# Interface edits in a nanobody against a MazF family protein

The target is a MazF family transcriptional regulator from Pseudonocardiales, possibly a single domain of it.

Target sequence: MRRGEVWRYRSVIEREGRSPLRLILSADSLIASSSVPTVYGAHFADTDPQSLVAVRVGEFGWANLVEIDRPLRSRLIERVGEATTVEMEQIDNALRATFEL

Starting nanobody: QVQLVESGGGSVQAGGSLRLSCAASGNTSSLVAMGWFRQGPGKEREGVASIALGYNLAYYTDSVKGRFTISQDNAKNTIYLQMNSLKPEDTAMYFCAGNVDLLKPWGDPSEWDYWGRGTQVTVSS

Folding the sequences together gives this model.
Amino acid sequence: MRRGEVWRYRSVIEREGRSPLRLILSADSLIASSSVPTVYGAHFADTDPQSLVAVRVGEFGWANLVEIDRPLRSRLIERVGEATTVEMEQIDNALRATFEL
Amino acid sequence: QVQLVESGGGSVQAGGSLRLSCAASGNTSSLVAMGWFRQGPGKEREGVASIALGYNLAYYTDSVKGRFTISQDNAKNTIYLQMNSLKPEDTAMYFCAGNVDLLKPWGDPSEWDYWGRGTQVTVSS
């Protein structure tokens, strides 16, 4: 698991109508730490929110930077792909805008 | 109250280039986004490109990706639209718009707070 990878999150039961995917946002050094059971992830939208802080990532949908959570590593069951370098630059800028950095 | 003034429109042959400018003045401290819309003959106004002010974060409608580039000069409260490889279907009145909310749909004209008067772009074959 590395920053910028797209992982499938295991839902318990649900038909929520939401994408099960997460874009991994944690720094690689934090992901490598055995003492932290969670990572930061962004949710995906299946339709374009057209928000200035929602970024299209390949065929996975739009990473929505106002919907960040901390999934357990044990519930991230499958790596389905990764964002490109260009997509991650836009994700980083959307994070800066979201947090006014 | 914010005022937006476009410039740089004109006529060009297909394959040509134009650069639009939009200067914002007045109470600009509340602006968080600016963008370009266009309205072709007999068509509805559509989003072309948008940018989050102060961040390198830009969005484009699919039909202009790779041909158009939005940019900003924060010191002048000005955005630009560099339009390359122009096509006859790019013929439209181009409008500058300003927004106070990053979460509003950038492609929806009804969600934008401030508007310029527009500048005409005509692309002949």
């Amino acid at each position: 698991m590395r920053r910028g990878e797209v992982w499938r999150y295991r839902s318990v039961i649900e038909r929520e109508g939401r994408s099960p995917l997460r874009l991994i946002l944690s720094a690689d050094s934090l992901i490598a730490s055995s003492s932290v059971p969670t990572v930061y992830g962004a949710h995906f939208a299946d339709t374009d929110p057209q928000s200035l802080v929602a970024v299209r990532v390949g065929e996975f949908g739009w990473a929505n930077l106002v919907e960040i959570d901390r999934p357990l590593r044990s519930r991230l069951i499958e790596r389905v792909g990764e964002a490109t370098t260009v997509e991650m630059e836009q994700i980083d800028n959307a994070l800066r805008a979201t947090f006014e950095l | 109250q914010v005022q937006l003034v476009e410039s740089g429109g004109g006529s060009v042959q297909a394959g040509g280039s134009l650069r639009l400018s939009c200067a914002a003045s007045g109470n600009t401290s509340s602006l968080v986004a600016m963008g370009w819309f266009r309205q072709g003959p007999g068509k509805e106004r559509e989003g072309v490109a948008s940018i989050a002010l102060g961040y390198n974060l830009a969005y484009y409608t699919d039909s202009v990706k790779g041909r158009f580039t939005i940019s900003q000069d924060n010191a002048k409260n000005t955005i630009y639209l560099q339009m390359n490889s122009l096509k006859p279907e790019d013929t439209a009145m181009y409008f500058c718009a300003g927004n106070v909310d990053l979460l509003k749909p950038w492609g929806d004209p009804s969600e934008w707070d401030y508007w310029g008067r527009g500048t005409q772009v005509t692309v002949s074959s």

The site includes a target loop from Asp48 to Val53, the strand residues Ala54 and Val55, and a helical surface bearing Gln90, Asn93, Ala94, Arg96 and Ala97. Loop residues Val66, Glu100 and Leu101 complete it. Initially, the binder's CDR2 meets the helical surface and target Leu52 and Ala54, while CDR3 pairs with the backbone of target Gln50 and Leu52.

Every structure and binding outcome here comes from prediction, not measurement. In each round a script edits the parent sequence, meaning the best design so far. Numbering is sequential along each chain and follows no antibody scheme.

## Round 1: Tyr55→Glu

Tyr55→Glu appears highly detrimental to predicted binding. In the parent sequence, this CDR2 tyrosine rests against target Arg96 and Ala97; the variant has no reliable pose. Glutamate could in principle pair with arginine, but charge seems a poor substitute for the ring's packing surface.

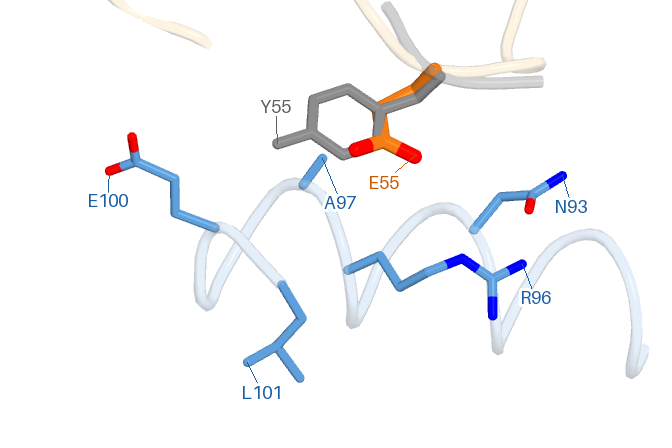
Tyr55→Glu near target Arg96 and Ala97, with the old side chain gray, the new one orange and target residues blue. These views use one predicted model apiece and draw its polar contacts as dashes; the text goes by what most predictions agree on, which may be fewer bonds.

## Round 2: Tyr55→Trp/Pro105→Gln

When Tyr55→Trp/Pro105→Gln is modeled, the complex is destabilized. Tyr55 lies on the target helix, while Pro105 in CDR3 only grazes target Pro49 and Gln50. The variant cannot be placed confidently. A bulkier ring or a looser loop could be responsible, but the edits are not separated.

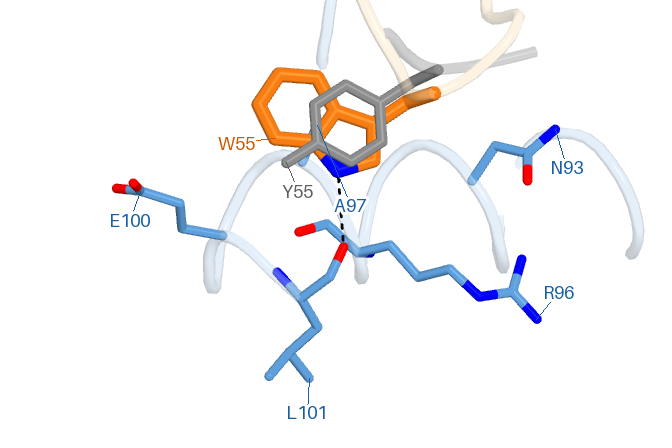
Tyr55→Trp beside target Asn93, Arg96 and Ala97.

## Round 3: Tyr55→Val

The binder with Tyr55→Val is a weaker predicted hit than the parent sequence. Its pose is uncertain. Valine is hydrophobic but short, and probably cannot cover target Arg96 and Ala97 as tyrosine does, so the starting design stands.

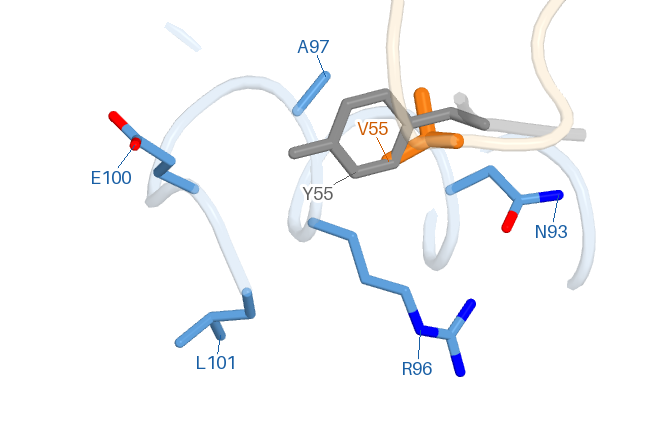
Tyr55→Val beside target Arg96, Ala97 and Glu100.

## Round 4: Gly107→Arg

The Gly107→Arg variant is predicted to bind more strongly than the parent sequence. Glycine at this CDR3 position hardly reaches target Gln50. Arginine packs against it, adds a backbone hydrogen bond to it and forms a salt bridge with target Asp48. Binder Pro105 also settles against Gln50. A long, positive side chain apparently suits this acidic end of the loop, and the edit is carried forward.

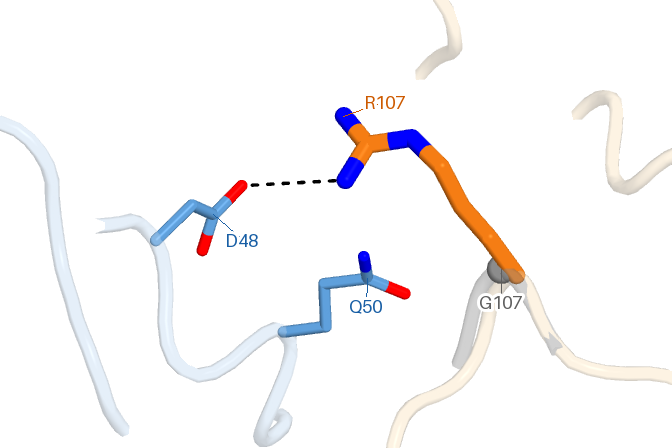
Gly107→Arg with target Asp48 and Gln50.

## Round 5: Leu103→Trp

Leu103→Trp is a predicted regression from the parent sequence. The CDR3 leucine contacts target Val66, and tryptophan additionally reaches target Val53 and Thr98. However, binder Arg107 loses its backbone hydrogen bond to target Gln50, suggesting that the large ring fits only by shifting CDR3.

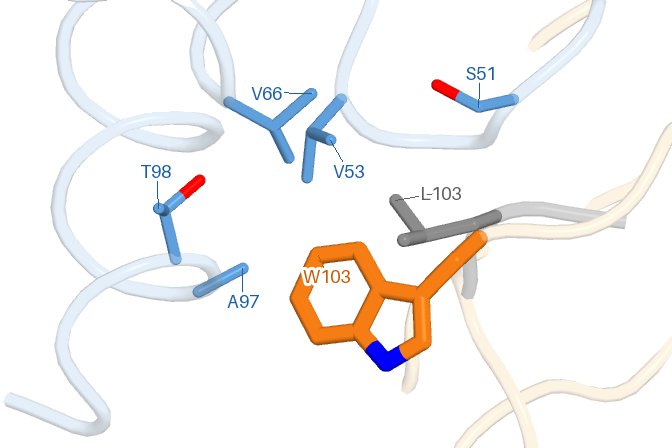
Leu103→Trp among target Val53, Val66 and Thr98.

## Round 6: Ile51→Arg/Leu103→Asn

With Ile51→Arg/Leu103→Asn, the target is expected to be held more tightly. Asn103 keeps the contact with target Val66 and hydrogen-bonds to target Ser51, while binder Leu102 gains packing against target Ala97. Binder position 51, in CDR2, only skims target Leu52 before and after. The new hydrogen bond is a plausible cause, although neither edit is tested alone. Both are kept.

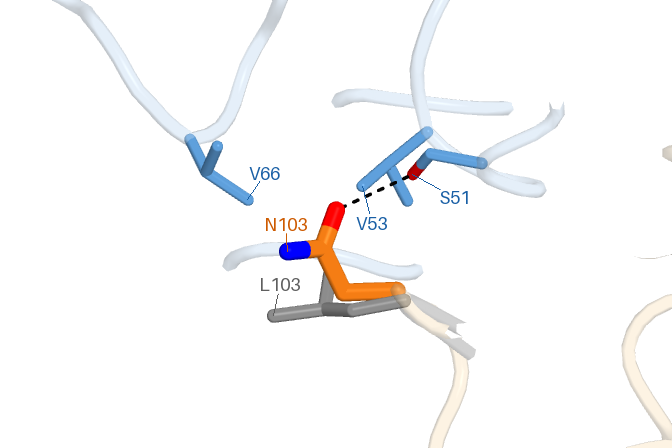
Leu103→Asn with target Ser51, Val53 and Val66.

## Round 7: Ser50→Gln/Asp108→Asn

Ser50→Gln/Asp108→Asn appears detrimental to modeled binding. The new CDR2 glutamine packs against target Leu52, which serine scarcely reaches, but binder Trp106 loses its own packing there. Position 108 in CDR3 stays marginal to target Gln50. The glutamine may compete with Trp106, though removing the aspartate's charge could also matter.

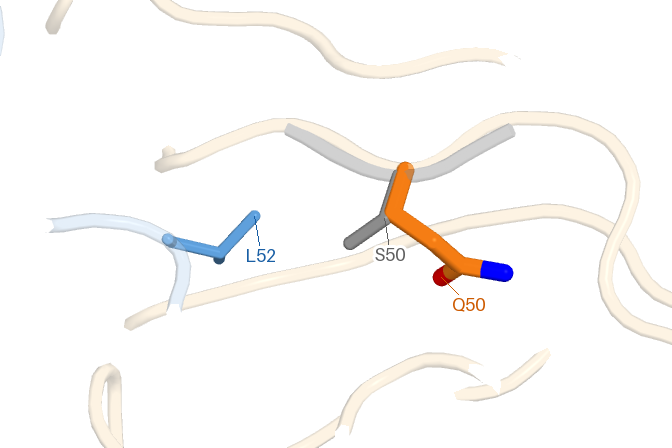
Binder Ser50→Gln next to target Leu52.

## Round 8: Asn56→Gly

When Asn56→Gly is modeled, the complex is severely destabilized. Asn56 in CDR2 makes a backbone hydrogen bond to target Asn93, and the variant has no dependable pose. Glycine's flexibility may unsettle the turn that presents binder Tyr55 and Leu57 to the helix.

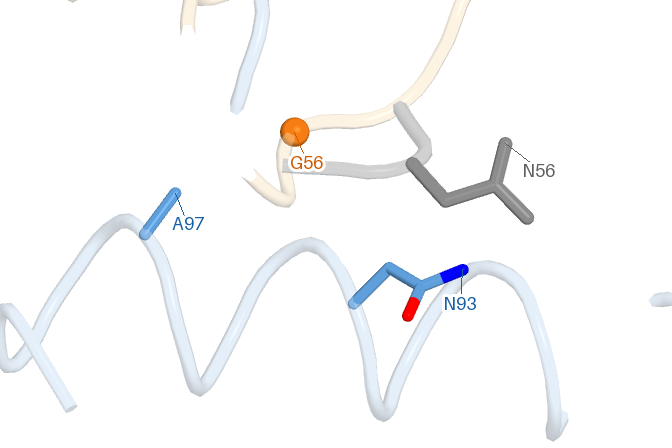
Asn56→Gly, laid onto the earlier design's pose, near target Asn93 and Ala97.

## Round 9: Tyr55→Ser/Leu102→Phe

The binder with Tyr55→Ser/Leu102→Phe is a far weaker predicted hit than the parent sequence. Leu102 in CDR3 pairs backbone to backbone with target Leu52 and nestles against target Leu52, Val53 and Ala97. No trustworthy pose emerges for the variant. Phenylalanine may crowd this space while serine removes packing on the helix, but their shares of the loss are unknown.

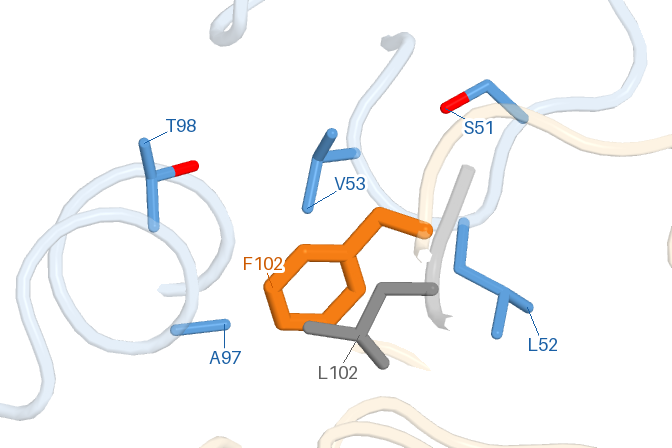
Leu102→Phe among target Leu52, Val53 and Ala97.

## Round 10: Asn103→Gly/Lys104→Phe

The Asn103→Gly/Lys104→Phe variant is predicted to bind much more weakly than the parent sequence. Glycine removes the side chain at a position that engages target Ser51 and Val66, whereas Lys104 only brushes target Gln50 and Ser51. Losing Asn103 is a reasonable explanation, but the pose is uncertain and phenylalanine may contribute.

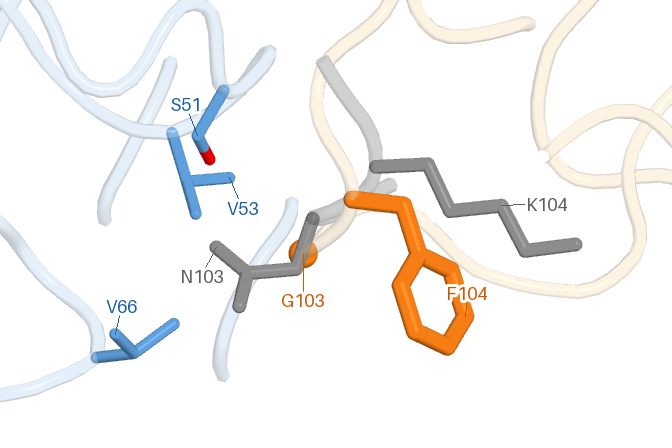
Asn103→Gly/Lys104→Phe near target Ser51, Val53 and Val66.

## Round 11: Leu31→Ile

Leu31→Ile brings essentially no predicted change from the parent sequence. Neither residue at this CDR1 position makes lasting contact with the target, which probably explains the neutral result. Leucine stays.

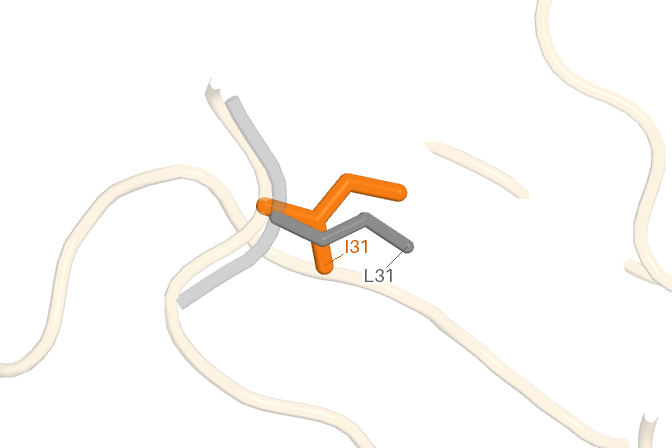
Leu31→Ile, with no target residue close enough to draw.

## Round 12: Ala52→Phe

Should Ala52→Phe be adopted, the target is expected to be held far more weakly. This CDR2 alanine lies just within reach of target Leu52. The variant cannot be positioned reliably, so a lack of room for the ring remains an inference.

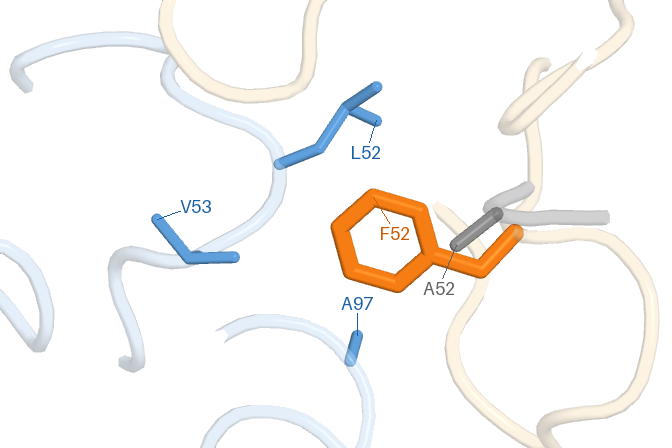
Binder Ala52→Phe near target Leu52, Val53 and Ala97.

## Round 13: Leu57→Val

Leu57→Val appears inconsequential for predicted binding. The CDR2 leucine covers target Gln90, Asn93 and Ala94, whereas valine meets target Leu52 and Asn93. Binder Tyr55 gains packing on target Glu100, but binder Ala58 loses its hydrogen bond to Gln90, and Leu52 loses a hydrogen bond from binder Tyr59 and packing from binder Trp106. The contacts do not clearly explain why this costs so little. Leucine is retained.

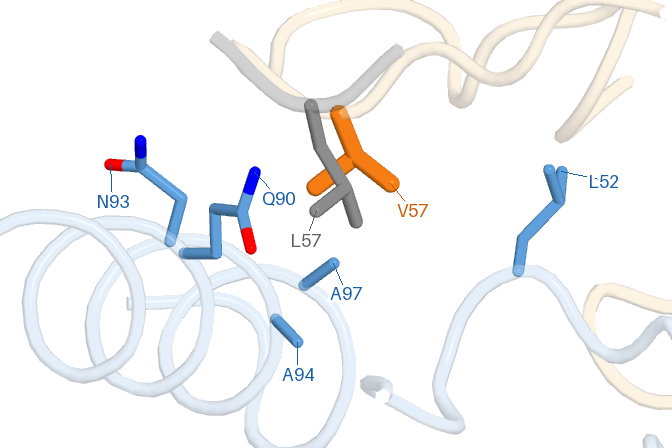
Leu57→Val with target Leu52, Gln90, Asn93 and Ala94.

## Round 14: Pro105→Lys

When Pro105→Lys is modeled, the complex is stabilized. Both residues lie against target Gln50, so the contacts do not account for the gain. Lysine may relax the CDR3 backbone or add favorable charge near the loop carrying target Asp48. The edit joins the parent sequence.

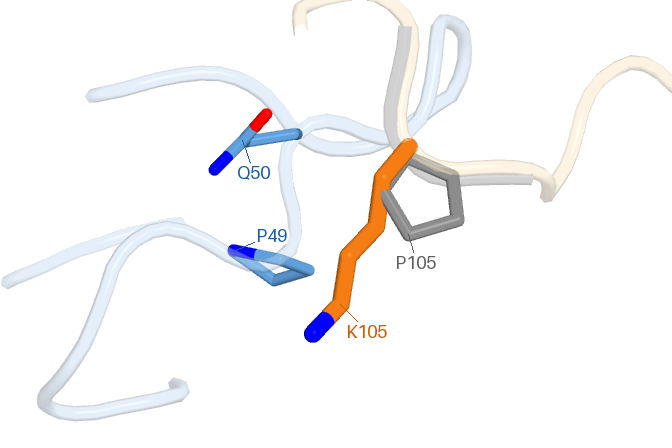
Pro105→Lys beside target Pro49 and Gln50.

## Round 15: Ala52→Tyr/Lys104→Leu

The binder with Ala52→Tyr/Lys104→Leu is a much weaker predicted hit than the parent sequence. Both original residues make only glancing contacts, Ala52 with target Leu52 and Lys104 with target Gln50 and Ser51. The new pose is unresolved. Crowding by a ring would agree with round 12, although the lost lysine may also count.

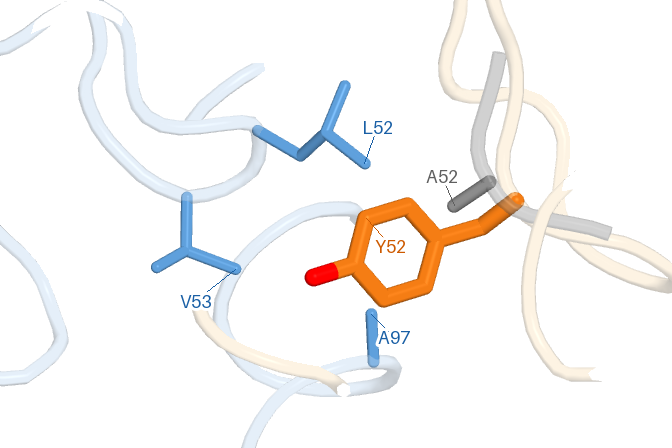
Binder Ala52→Tyr near target Leu52, Val53 and Ala97.

## Round 16: Tyr59→Asn/Asn103→Gly

The Tyr59→Asn/Asn103→Gly variant is computed to bind far more weakly than the parent sequence. Tyr59 in CDR2 hydrogen-bonds to the backbone of target Leu52 and Ala54 and packs against Leu52; the shorter asparagine hardly reaches them. Gly103 gives up target Ser51 and Val66. Binder Leu57 and Ala58 also lose their contacts with target Gln90, and binder Leu102 its backbone hydrogen bond to Ser51. Both loops are affected, so neither edit alone can be blamed.

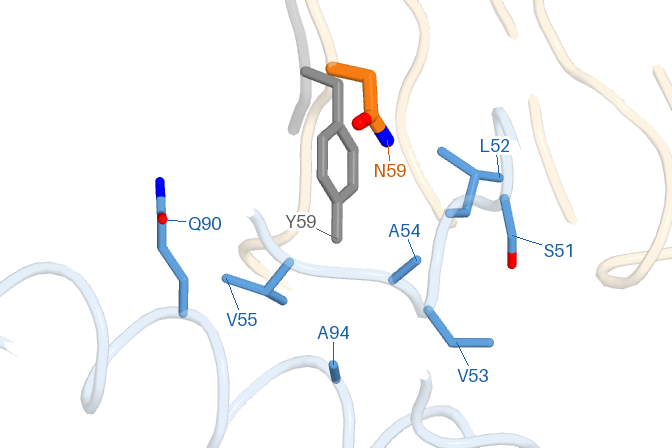
Tyr59→Asn with target Leu52, Ala54 and Gln90.

## Round 17: Arg51→Ile/Asn56→Gly

Arg51→Ile/Asn56→Gly is a large predicted regression from the parent sequence. Binder position 51 remains peripheral to target Leu52. Gly56 loses the backbone hydrogen bond to target Asn93, and although binder Tyr55 picks one up, binder Ala58 loses its bond to target Gln90. Round 8 suggests that glycine alone could explain the decline.

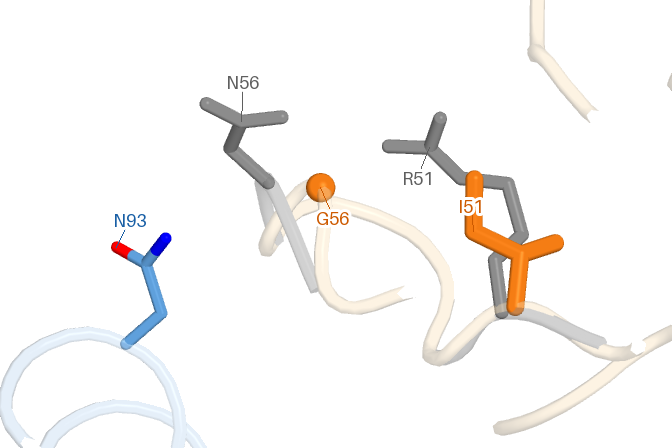
Arg51→Ile/Asn56→Gly with target Asn93.

## Round 18: Ser50→Gln

Should Ser50→Gln be adopted, the target is expected to be held more weakly. The glutamine and binder Leu57 both gain packing on target Leu52, but binder Trp106 loses it, and binder Ala58 no longer hydrogen-bonds to target Gln90. This isolates an edit from round 7 and suggests that the longer side chain displaces more useful contacts.

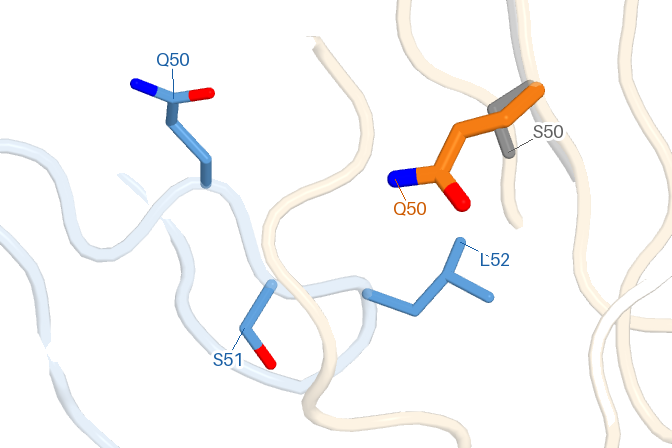
Binder Ser50→Gln beside target Gln50, Ser51 and Leu52.

## Round 19: Asn103→Asp

Asn103→Asp appears detrimental to predicted binding. The hydrogen bond to target Ser51 and the packing against target Val66 both persist, leaving the result unexplained by contacts. Partly burying a negative charge beside valine may be costly.

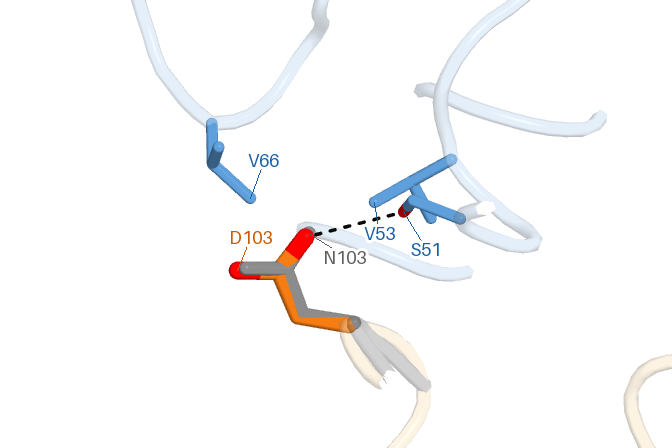
Asn103→Asp with target Ser51, Val53 and Val66.

## Final design and target preferences

The best design is the one from round 14, carrying Ile51→Arg/Leu103→Asn/Pro105→Lys/Gly107→Arg. Its predicted binding is far better than that of the starting nanobody, and its interface is modeled with confidence.

Final sequence: QVQLVESGGGSVQAGGSLRLSCAASGNTSSLVAMGWFRQGPGKEREGVASRALGYNLAYYTDSVKGRFTISQDNAKNTIYLQMNSLKPEDTAMYFCAGNVDLNKKWRDPSEWDYWGRGTQVTVSS

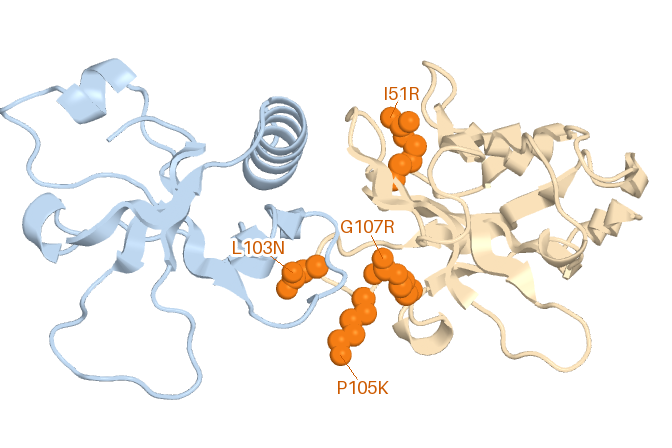
The whole final complex, with the target pale blue, the binder pale orange and side chains that differ from the start as orange spheres.

The predictions favor a binder that holds target Leu52 with both CDR2 and CDR3 while covering the adjacent helix. In CDR2, they favor tyrosine at 55 against target Arg96 and Ala97, asparagine at 56 by target Asn93, and tyrosine at 59 reaching the backbone of target Leu52 and Ala54. Position 57 accepts leucine or valine, and Ala58 contributes a backbone hydrogen bond to target Gln90.

In CDR3, Leu102 and Trp106 supply hydrophobic packing and backbone pairing along the target loop. The predictions favor arginine at 107 opposite target Asp48, lysine at 105 by target Gln50, and a compact, neutral hydrogen-bonding residue at 103 facing target Ser51. The separate value of binder Arg51 is unknown.

On the binder, the predictions argue against glutamate or valine at 55, glycine at 56, glutamine at 50, an aromatic ring at 52, and tryptophan or aspartate at 103. Glycine at 103 also fares poorly, though it is tested only in pairs. Extra packing is disfavored where it disturbs the existing contacts of binder Trp106 or Arg107.